The target is poly [ADP-ribose] polymerase: MKKREITISPTFQSTSPQNAFSGHSRQPPIIFGESTRTKDHYLPSTDCSSERQNCTWETGKTNKQDKERRDNIPEYWADMNQQLFCVIQLQPGQSEYESVKHRFSQTCLSYRIEKIERIQNEFLWQTYQIKKKHMDMKNGHTNNEKILFHGTDADSVPHVNQHGFNRSYAGKNAVAHGKGTYFAVDAKYSADDTYSRPDSNGRKHIYVVRVLTGVYTLGHKGLITPPSKNPYNPTDLFDSVTDNIQHPKLFVVFFDNQAYPEYLITFRC

We start from this nanobody, numbered sequentially along the chain: QVQLQESGGGLVQAGGSLRLSCAASGSIDSDSIMGWYRQAPGKQREFVAISDSDSTTYAGSVKGRFTISRDNAKNTVYLQMNSLEPEDTAVYYCNVFNLYNDYWGQGTQVTVSA

Modelled complex:
């Protein structure tokens, strides 16, 4: 019997964002206007005095508002019919199905996929996208998102579908790199029974997750937030931590809305 | 926003080769998944091959005969089709899937005569 404790990594930092939010008026000024050119970052605060003149959504951005509105909710999402979230089973042969299968199978060829489901949770999606925009602006680039894996047990699935990886997602977890939520680079890592514990029918569960890893550093035991980037500015934290900077196998995030559980793969050996 | 143009289809005898190209116009993230699907008359569209930035995956029926490649600088994906058989006759569709959109080309006809 291989029953093991399930490592559920609580989202430790969910209430600590007071420091992150207390300076909202100090965010790089997206100058008052609509977020034209939001795929590209808006102009910096130096435009405040002449902002209305310099805050033009310039060249190549004529469709920016329409594109951003459509890109905010994926075009392939099913109608939610006023539901808070929906779980949509994908069909083999669909580009979405094959794309998710491709990512999983790179390290998990020996497993049999029973189904792939898309999680449509508009509130979680919107808050994740807002966090992403903020991180893109803070870091000065858009390379802040990774597609990672998270194995879990069947009992956790309803909670994650409805609430994501928030601090109410409590449990025993690995702590070697900090007390946050752990995501694997390779599906094979998450497919281990320790993380994707088989249910009574032998079914295992892995989420394919969008994760805002941003600017990251090495993790260590005892962390409850990422370390600061600079000891002389202790509120300027890294976005996440990893087990190895050069060859990451894991990332750990500590803040709410830093991960979106986009797909659930149900599989077996 | 993204438009896909396939080219390179045509008529070829069994055992021959064709190379399909798909050029994407517009902005495509470098980590988008690009691929090829095909639909034979009276059949459902089926997966052929996909590529991300580092990896490729093939349908079993084409593995070893078809090769997908991409040129990220040109936003172009290619399908080299060798050892073609009449069963490969189909309309071949280019696809780009990213985190927000699922783009499709209009398709290019490939006909493999016996």

Every structure and every change in binding here comes from computation, not from measurement.

## Variant 1: T57V

We begin in CDR2, where the binder's Thr57 lies against the target's His102 and hydrogen-bonds to it and to Gln106. With T57V, predicted affinity falls sharply, and the model cannot place the binder reliably. Valine has threonine's shape without its hydroxyl, so the missing polar group is the likely cause. Thr57 stays.

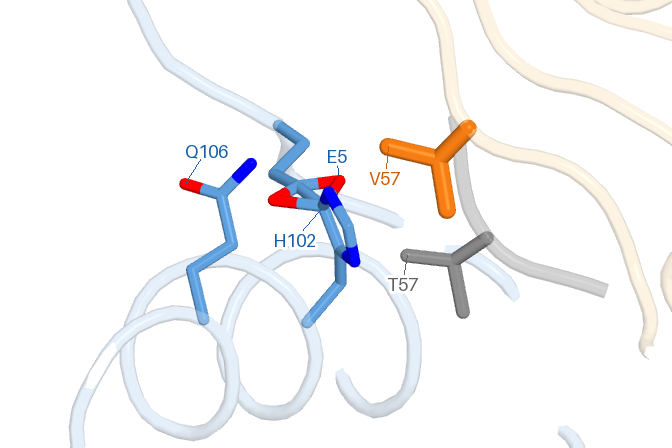
T57V near the target's His102 and Gln106, with the old side chain gray, the new one orange and target residues blue. The close-ups each come from a single predicted structure, whose polar contacts are dashed; some don't hold up in repeat predictions, and the text doesn't count them.

## Variant 2: Y100R

In CDR3, Tyr100 rests on the target's Trp125, hydrogen-bonds to Gln129 and pairs backbones with Glu75. Y100R makes computed binding go down. The binder moves, and arginine gives up those partners to contact the target's Asn72. A flexible, charged side chain probably suits the surface of Trp125 poorly, and we keep tyrosine.

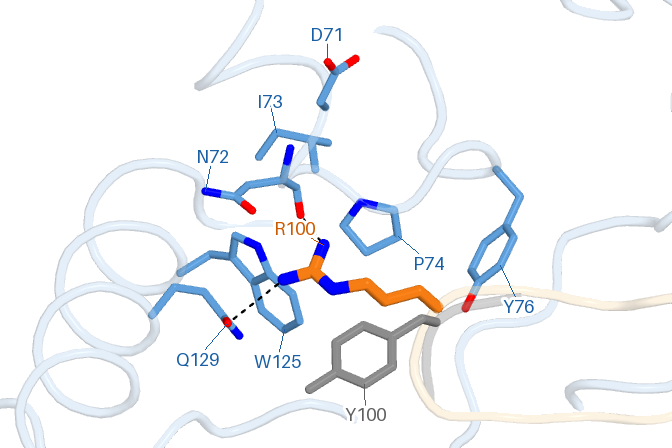
Y100R near the target's Asn72, Trp125 and Gln129, with the old binder laid onto the new pose.

## Variant 3: I33L

Ile33, in CDR1, touches Ser99 on a target helix. When we try I33L, the modelled interface improves. The binder resettles, and leucine reaches the target's His102 as well as Ser99. Branching farther from the backbone may let it fit the helix more closely. This becomes the best design so far.

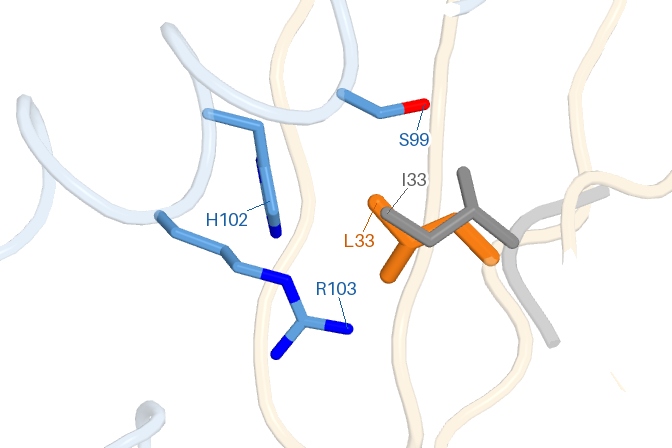
I33L beside the target's Ser99, His102 and Arg103.

## Variant 4: L99Y

Leu99 of CDR3 lies against the target's Ile147 and Arg210, while its backbone hydrogen-bonds to Tyr76 and Arg210. Predicted affinity rises with L99Y. In an adjusted pose, tyrosine keeps the backbone bonds and sits against the target's Arg103, Ile147 and Tyr263. The broader ring seems to outweigh a lost bond between the binder's Asp31 backbone and that Arg103. We carry L99Y forward alongside I33L.

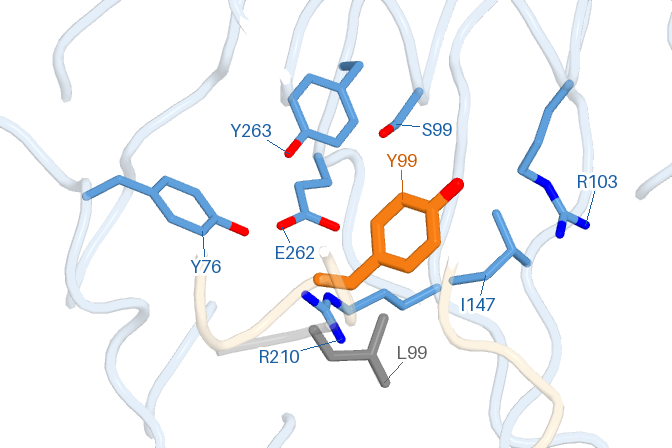
L99Y among the target's Arg103, Ile147, Arg210 and Tyr263.

## Variant 5: D102S

Farther along CDR3, Asp102 hydrogen-bonds to the target's Ser95 and makes a backbone bond with Glu75. D102S brings a large decrease in predicted affinity. Serine still reaches Ser95 but loses Glu75. The carboxylate may help hold the loop in shape, and we retain it.

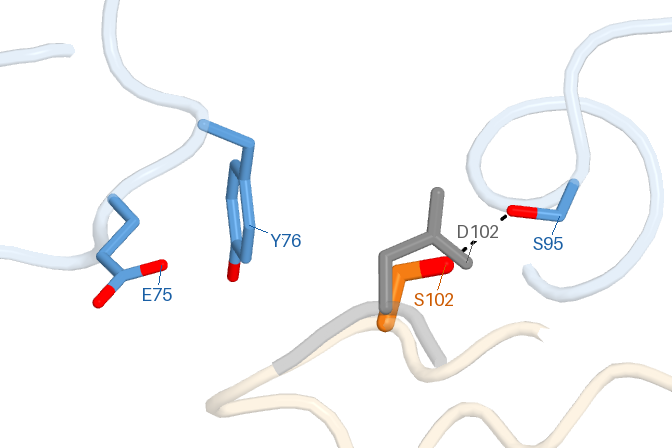
D102S near the target's Glu75, Tyr76 and Ser95.

## Variant 6: F97R + Y100F

F97R + Y100F changes two CDR3 rings. Phe97 nestles against the target's Tyr76, Glu96 and Ser99, while Tyr100 now touches Asn72, Trp125 and Arg210 and hydrogen-bonds to Gln129, Glu145 and Arg210. The modelled interface deteriorates severely, so neither substitution is kept.

In the displaced binder, Arg97 forms a salt bridge with the target's Glu96 but leaves Ser99, and Phe100 loses tyrosine's side-chain hydrogen bonds. We cannot divide the blame, but the salt bridge does not rescue the pair.

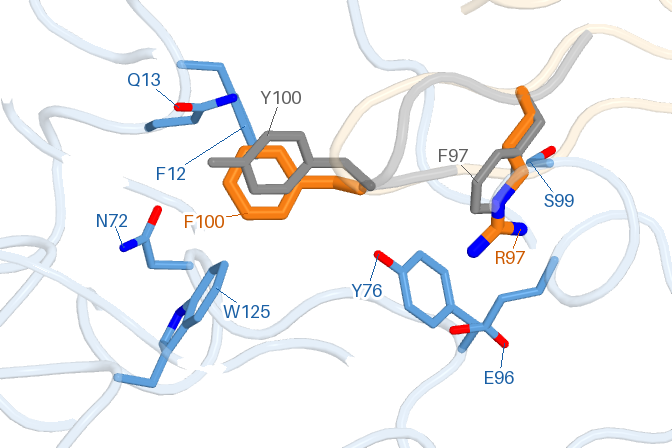
F97R + Y100F near the target's Tyr76, Glu96, Ser99 and Trp125, with the old binder laid onto the new pose.

## Variant 7: T57L

T57L puts a larger, nonpolar residue where Thr57 bonds to the target's His102 and Gln106. Computed binding goes down steeply, and no trustworthy placement emerges. Leucine and valine differ in shape but both lack a hydroxyl, which strengthens the case that those hydrogen bonds matter. Threonine remains.

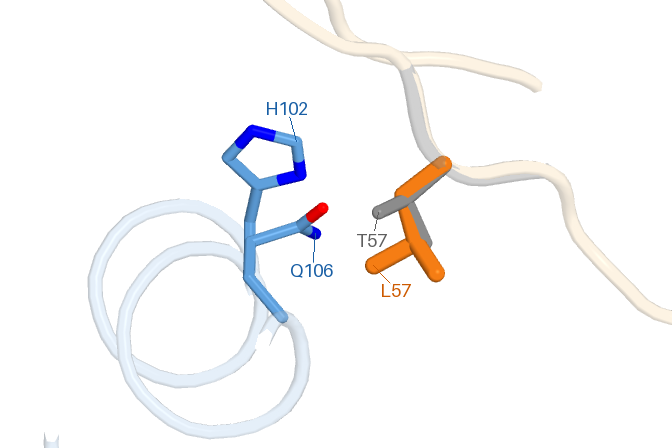
T57L beside the target's His102 and Gln106, with the variant laid onto the earlier design's pose.

## Variant 8: Y100I

Y100I removes the ring that covers the target's Trp125 and the hydroxyl available to Gln129, Glu145 and Arg210. Predicted affinity is about the same, so we stay with tyrosine.

After some repositioning, isoleucine touches the target's Asn72, Pro74 and Trp125 and preserves the backbone pairing with Glu75. The binder's Tyr99 also gains a hydrogen bond to the target's Arg103. Recalling arginine, we can infer that nonpolar contact here counts for more than tyrosine's side-chain bonds.

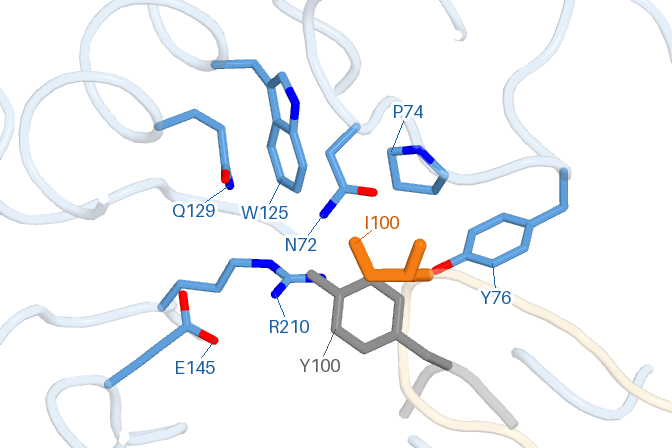
Y100I near the target's Asn72, Pro74, Trp125 and Gln129.

## Variant 9: Y99H

Tyr99 spans the target's Arg103, Ile147 and Tyr263, and Y99H offers a smaller, more polar ring. Computed binding holds roughly steady. Histidine loses the target's Tyr263 but hydrogen-bonds to Arg103, as the binder's Asp31 backbone does once more. These changes plausibly cancel, and Tyr99 stays.

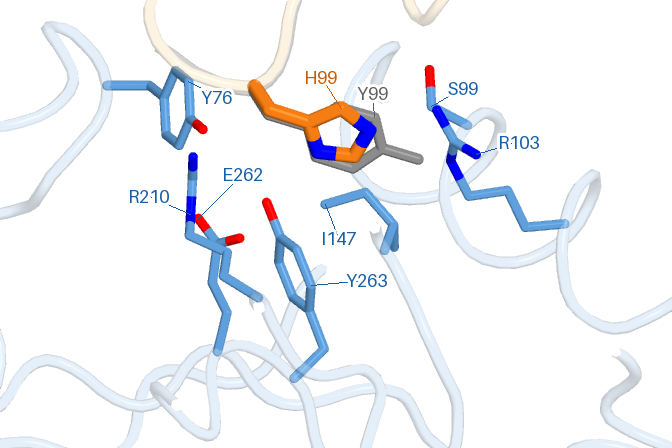
Y99H among the target's Arg103, Ile147 and Tyr263.

## Variant 10: F97W

With F97W we enlarge the ring that meets the target's Tyr76, Glu96 and Ser99. Predicted affinity decreases. The binder shifts, and tryptophan keeps Glu96 and Ser99 but loses Tyr76. This space seems better sized for phenylalanine, which we keep.

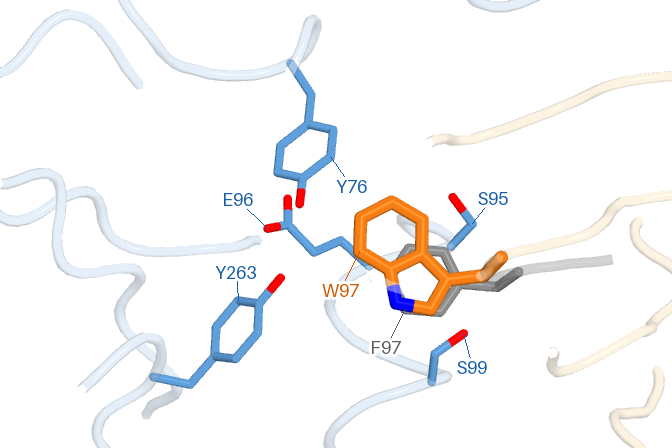
F97W near the target's Tyr76, Glu96 and Ser99.

## Variant 11: Y99W + Y103F

Y99W + Y103F alters Tyr99, set against the target's Arg103, Ile147 and Tyr263, and CDR3's Tyr103, which has no lasting contact with the target. Computed binding goes up, giving us a new best design so far.

Trp99 keeps tyrosine's contacts and adds the target's Val100, while Phe103 stays off the interface. The larger nonpolar surface is a plausible explanation, although neither substitution is tested alone. Both go forward.

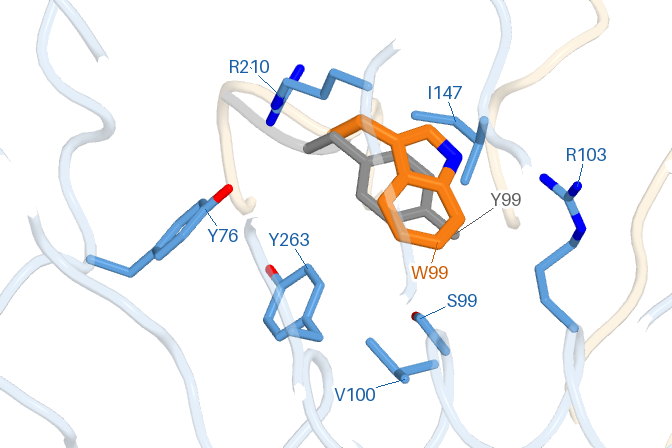
Y99W among the target's Val100, Arg103, Ile147 and Tyr263.

## Variant 12: W99L + D102N

Next, W99L + D102N shrinks Trp99, which covers the target's Val100, Arg103, Ile147 and Tyr263, and neutralizes Asp102, the partner of the target's Ser95. Predicted affinity falls a long way, and we drop the pair.

The binder moves, Leu99 loses the target's Val100 and Arg103, and Thr57 no longer bonds to Gln106. Asn102 still reaches the target's Ser95. The smaller side chain, the missing charge or both could be responsible.

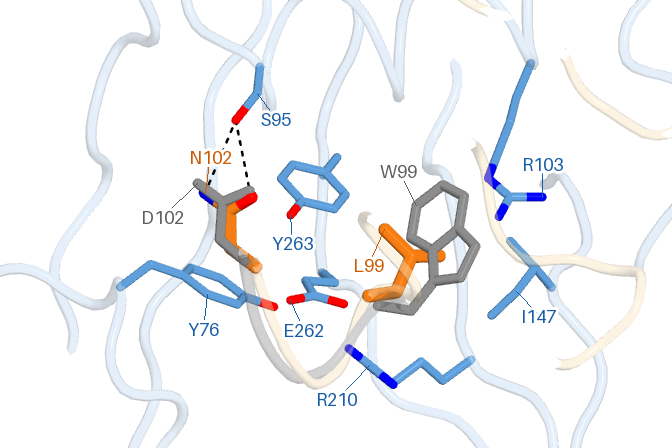
W99L + D102N near the target's Ser95, Arg103, Ile147 and Tyr263.

## Variant 13: N101G

Asn101, in CDR3, only grazes the target's Glu75 and Tyr76. With N101G, the modelled interface deteriorates greatly. Glycine still brushes Tyr76, but the binder shifts and Trp99 loses its backbone bond to Tyr76 and its contact with the target's Val100 and Ile147. Glycine's flexibility may unsettle the loop that presents the tryptophan. We keep asparagine.

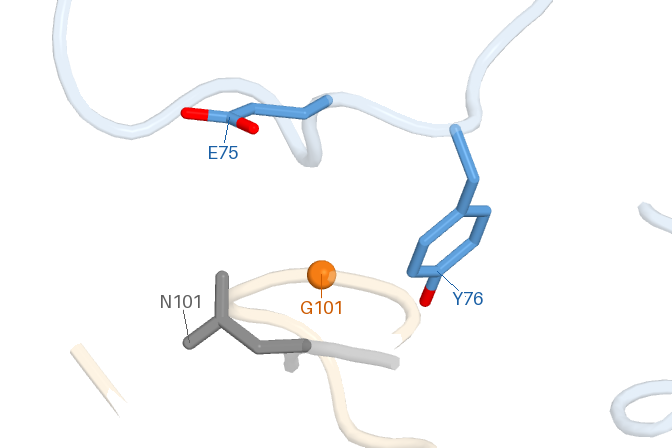
N101G beside the target's Glu75 and Tyr76.

## Variant 14: F97N + N101L

F97N + N101L replaces the ring against the target's Tyr76, Glu96 and Ser99, along with the asparagine skimming Glu75 and Tyr76. There is a large fall in predicted affinity, and neither is adopted.

The binder docks in a different way, with Asn97 bonding to the target's Arg103 and Leu101 making no persistent contact. Losing the ring or disturbing the loop could each explain this.

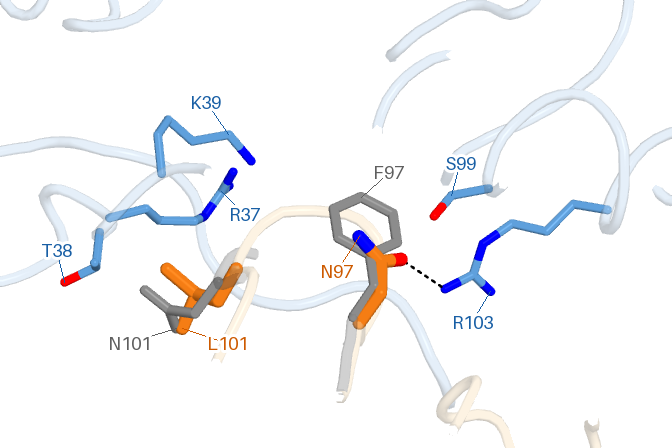
F97N + N101L near the target's Ser99 and Arg103, with the old binder laid onto the new pose.

## Variant 15: W99L

Now W99L alone removes the ring covering the target's Val100, Arg103, Ile147 and Tyr263. Computed binding goes down heavily. In the altered pose, leucine holds only Ile147 and a backbone bond to Arg210. It appears too small to span this site, so Trp99 stays. Because this substitution is so costly by itself, variant 12 says little about D102N.

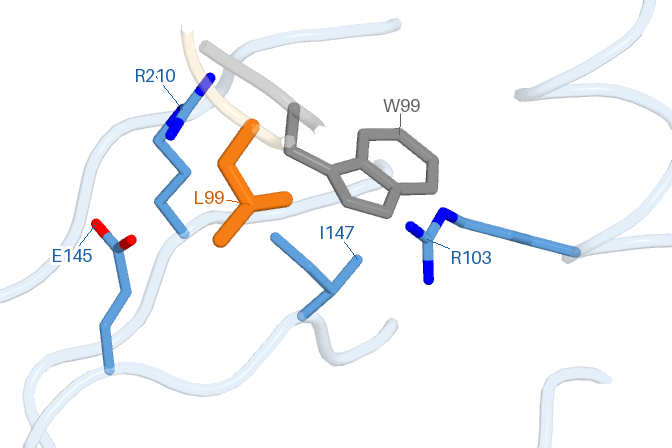
W99L near the target's Arg103, Ile147 and Arg210, with the old binder laid onto the new pose.

## Variant 16: S55G

Ser55, in CDR2, hydrogen-bonds to the target's His102 and Gln106. S55G leaves predicted affinity essentially unchanged. Glycine makes only glancing contact with them, while the binder's Asp52 settles against His102, perhaps compensating. Serine is retained, though its hydroxyl seems less important than that of Thr57.

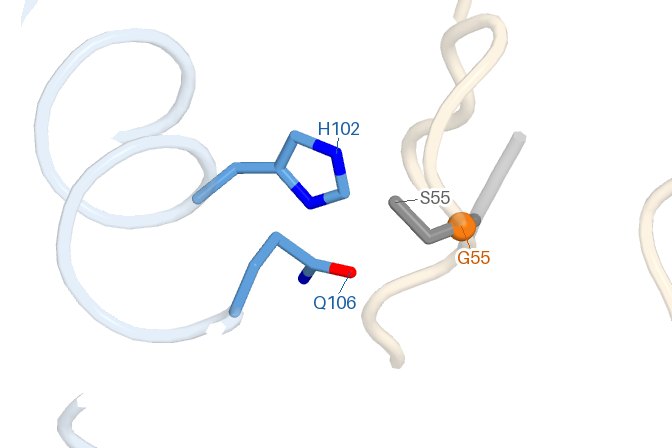
S55G beside the target's His102 and Gln106.

## What the target asks of a binder

The best design overall is variant 11, which differs from the start by I33L + L99W + Y103F: QVQLQESGGGLVQAGGSLRLSCAASGSIDSDSLMGWYRQAPGKQREFVAISDSDSTTYAGSVKGRFTISRDNAKNTVYLQMNSLEPEDTAVYYCNVFNWYNDFWGQGTQVTVSA

Its predicted affinity is far higher than the starting design's, and its interface is modelled with confidence.

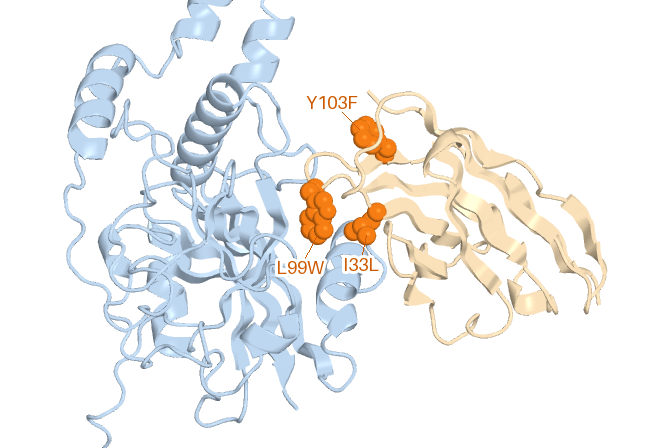
The whole final complex, with the target pale blue, the binder pale orange and side chains that differ from the start as orange spheres.

Along the target's helix from Ser95 to Gln106, the predictions favor leucine at binder position 33 and threonine at 57, whose hydroxyl can reach the target's His102 and Gln106. The binder's Asp52 and Ser55 add hydrogen bonds there, although Ser55 is replaceable. Its Tyr37, Phe47, Ile50 and Trp104 also lie along this helix, but remain untested.

In CDR3, they favor phenylalanine at 97 and a ring at 99, with tryptophan in the best design, spanning the target's Val100, Arg103, Ile147 and Tyr263. Binder position 100 does well with tyrosine or isoleucine against the target's Trp125. Asp102 is worth keeping, and so is Asn101, despite how little it touches.

The predictions argue against valine or leucine at binder position 57, tryptophan at 97, leucine at 99, arginine at 100, glycine at 101 and serine at 102.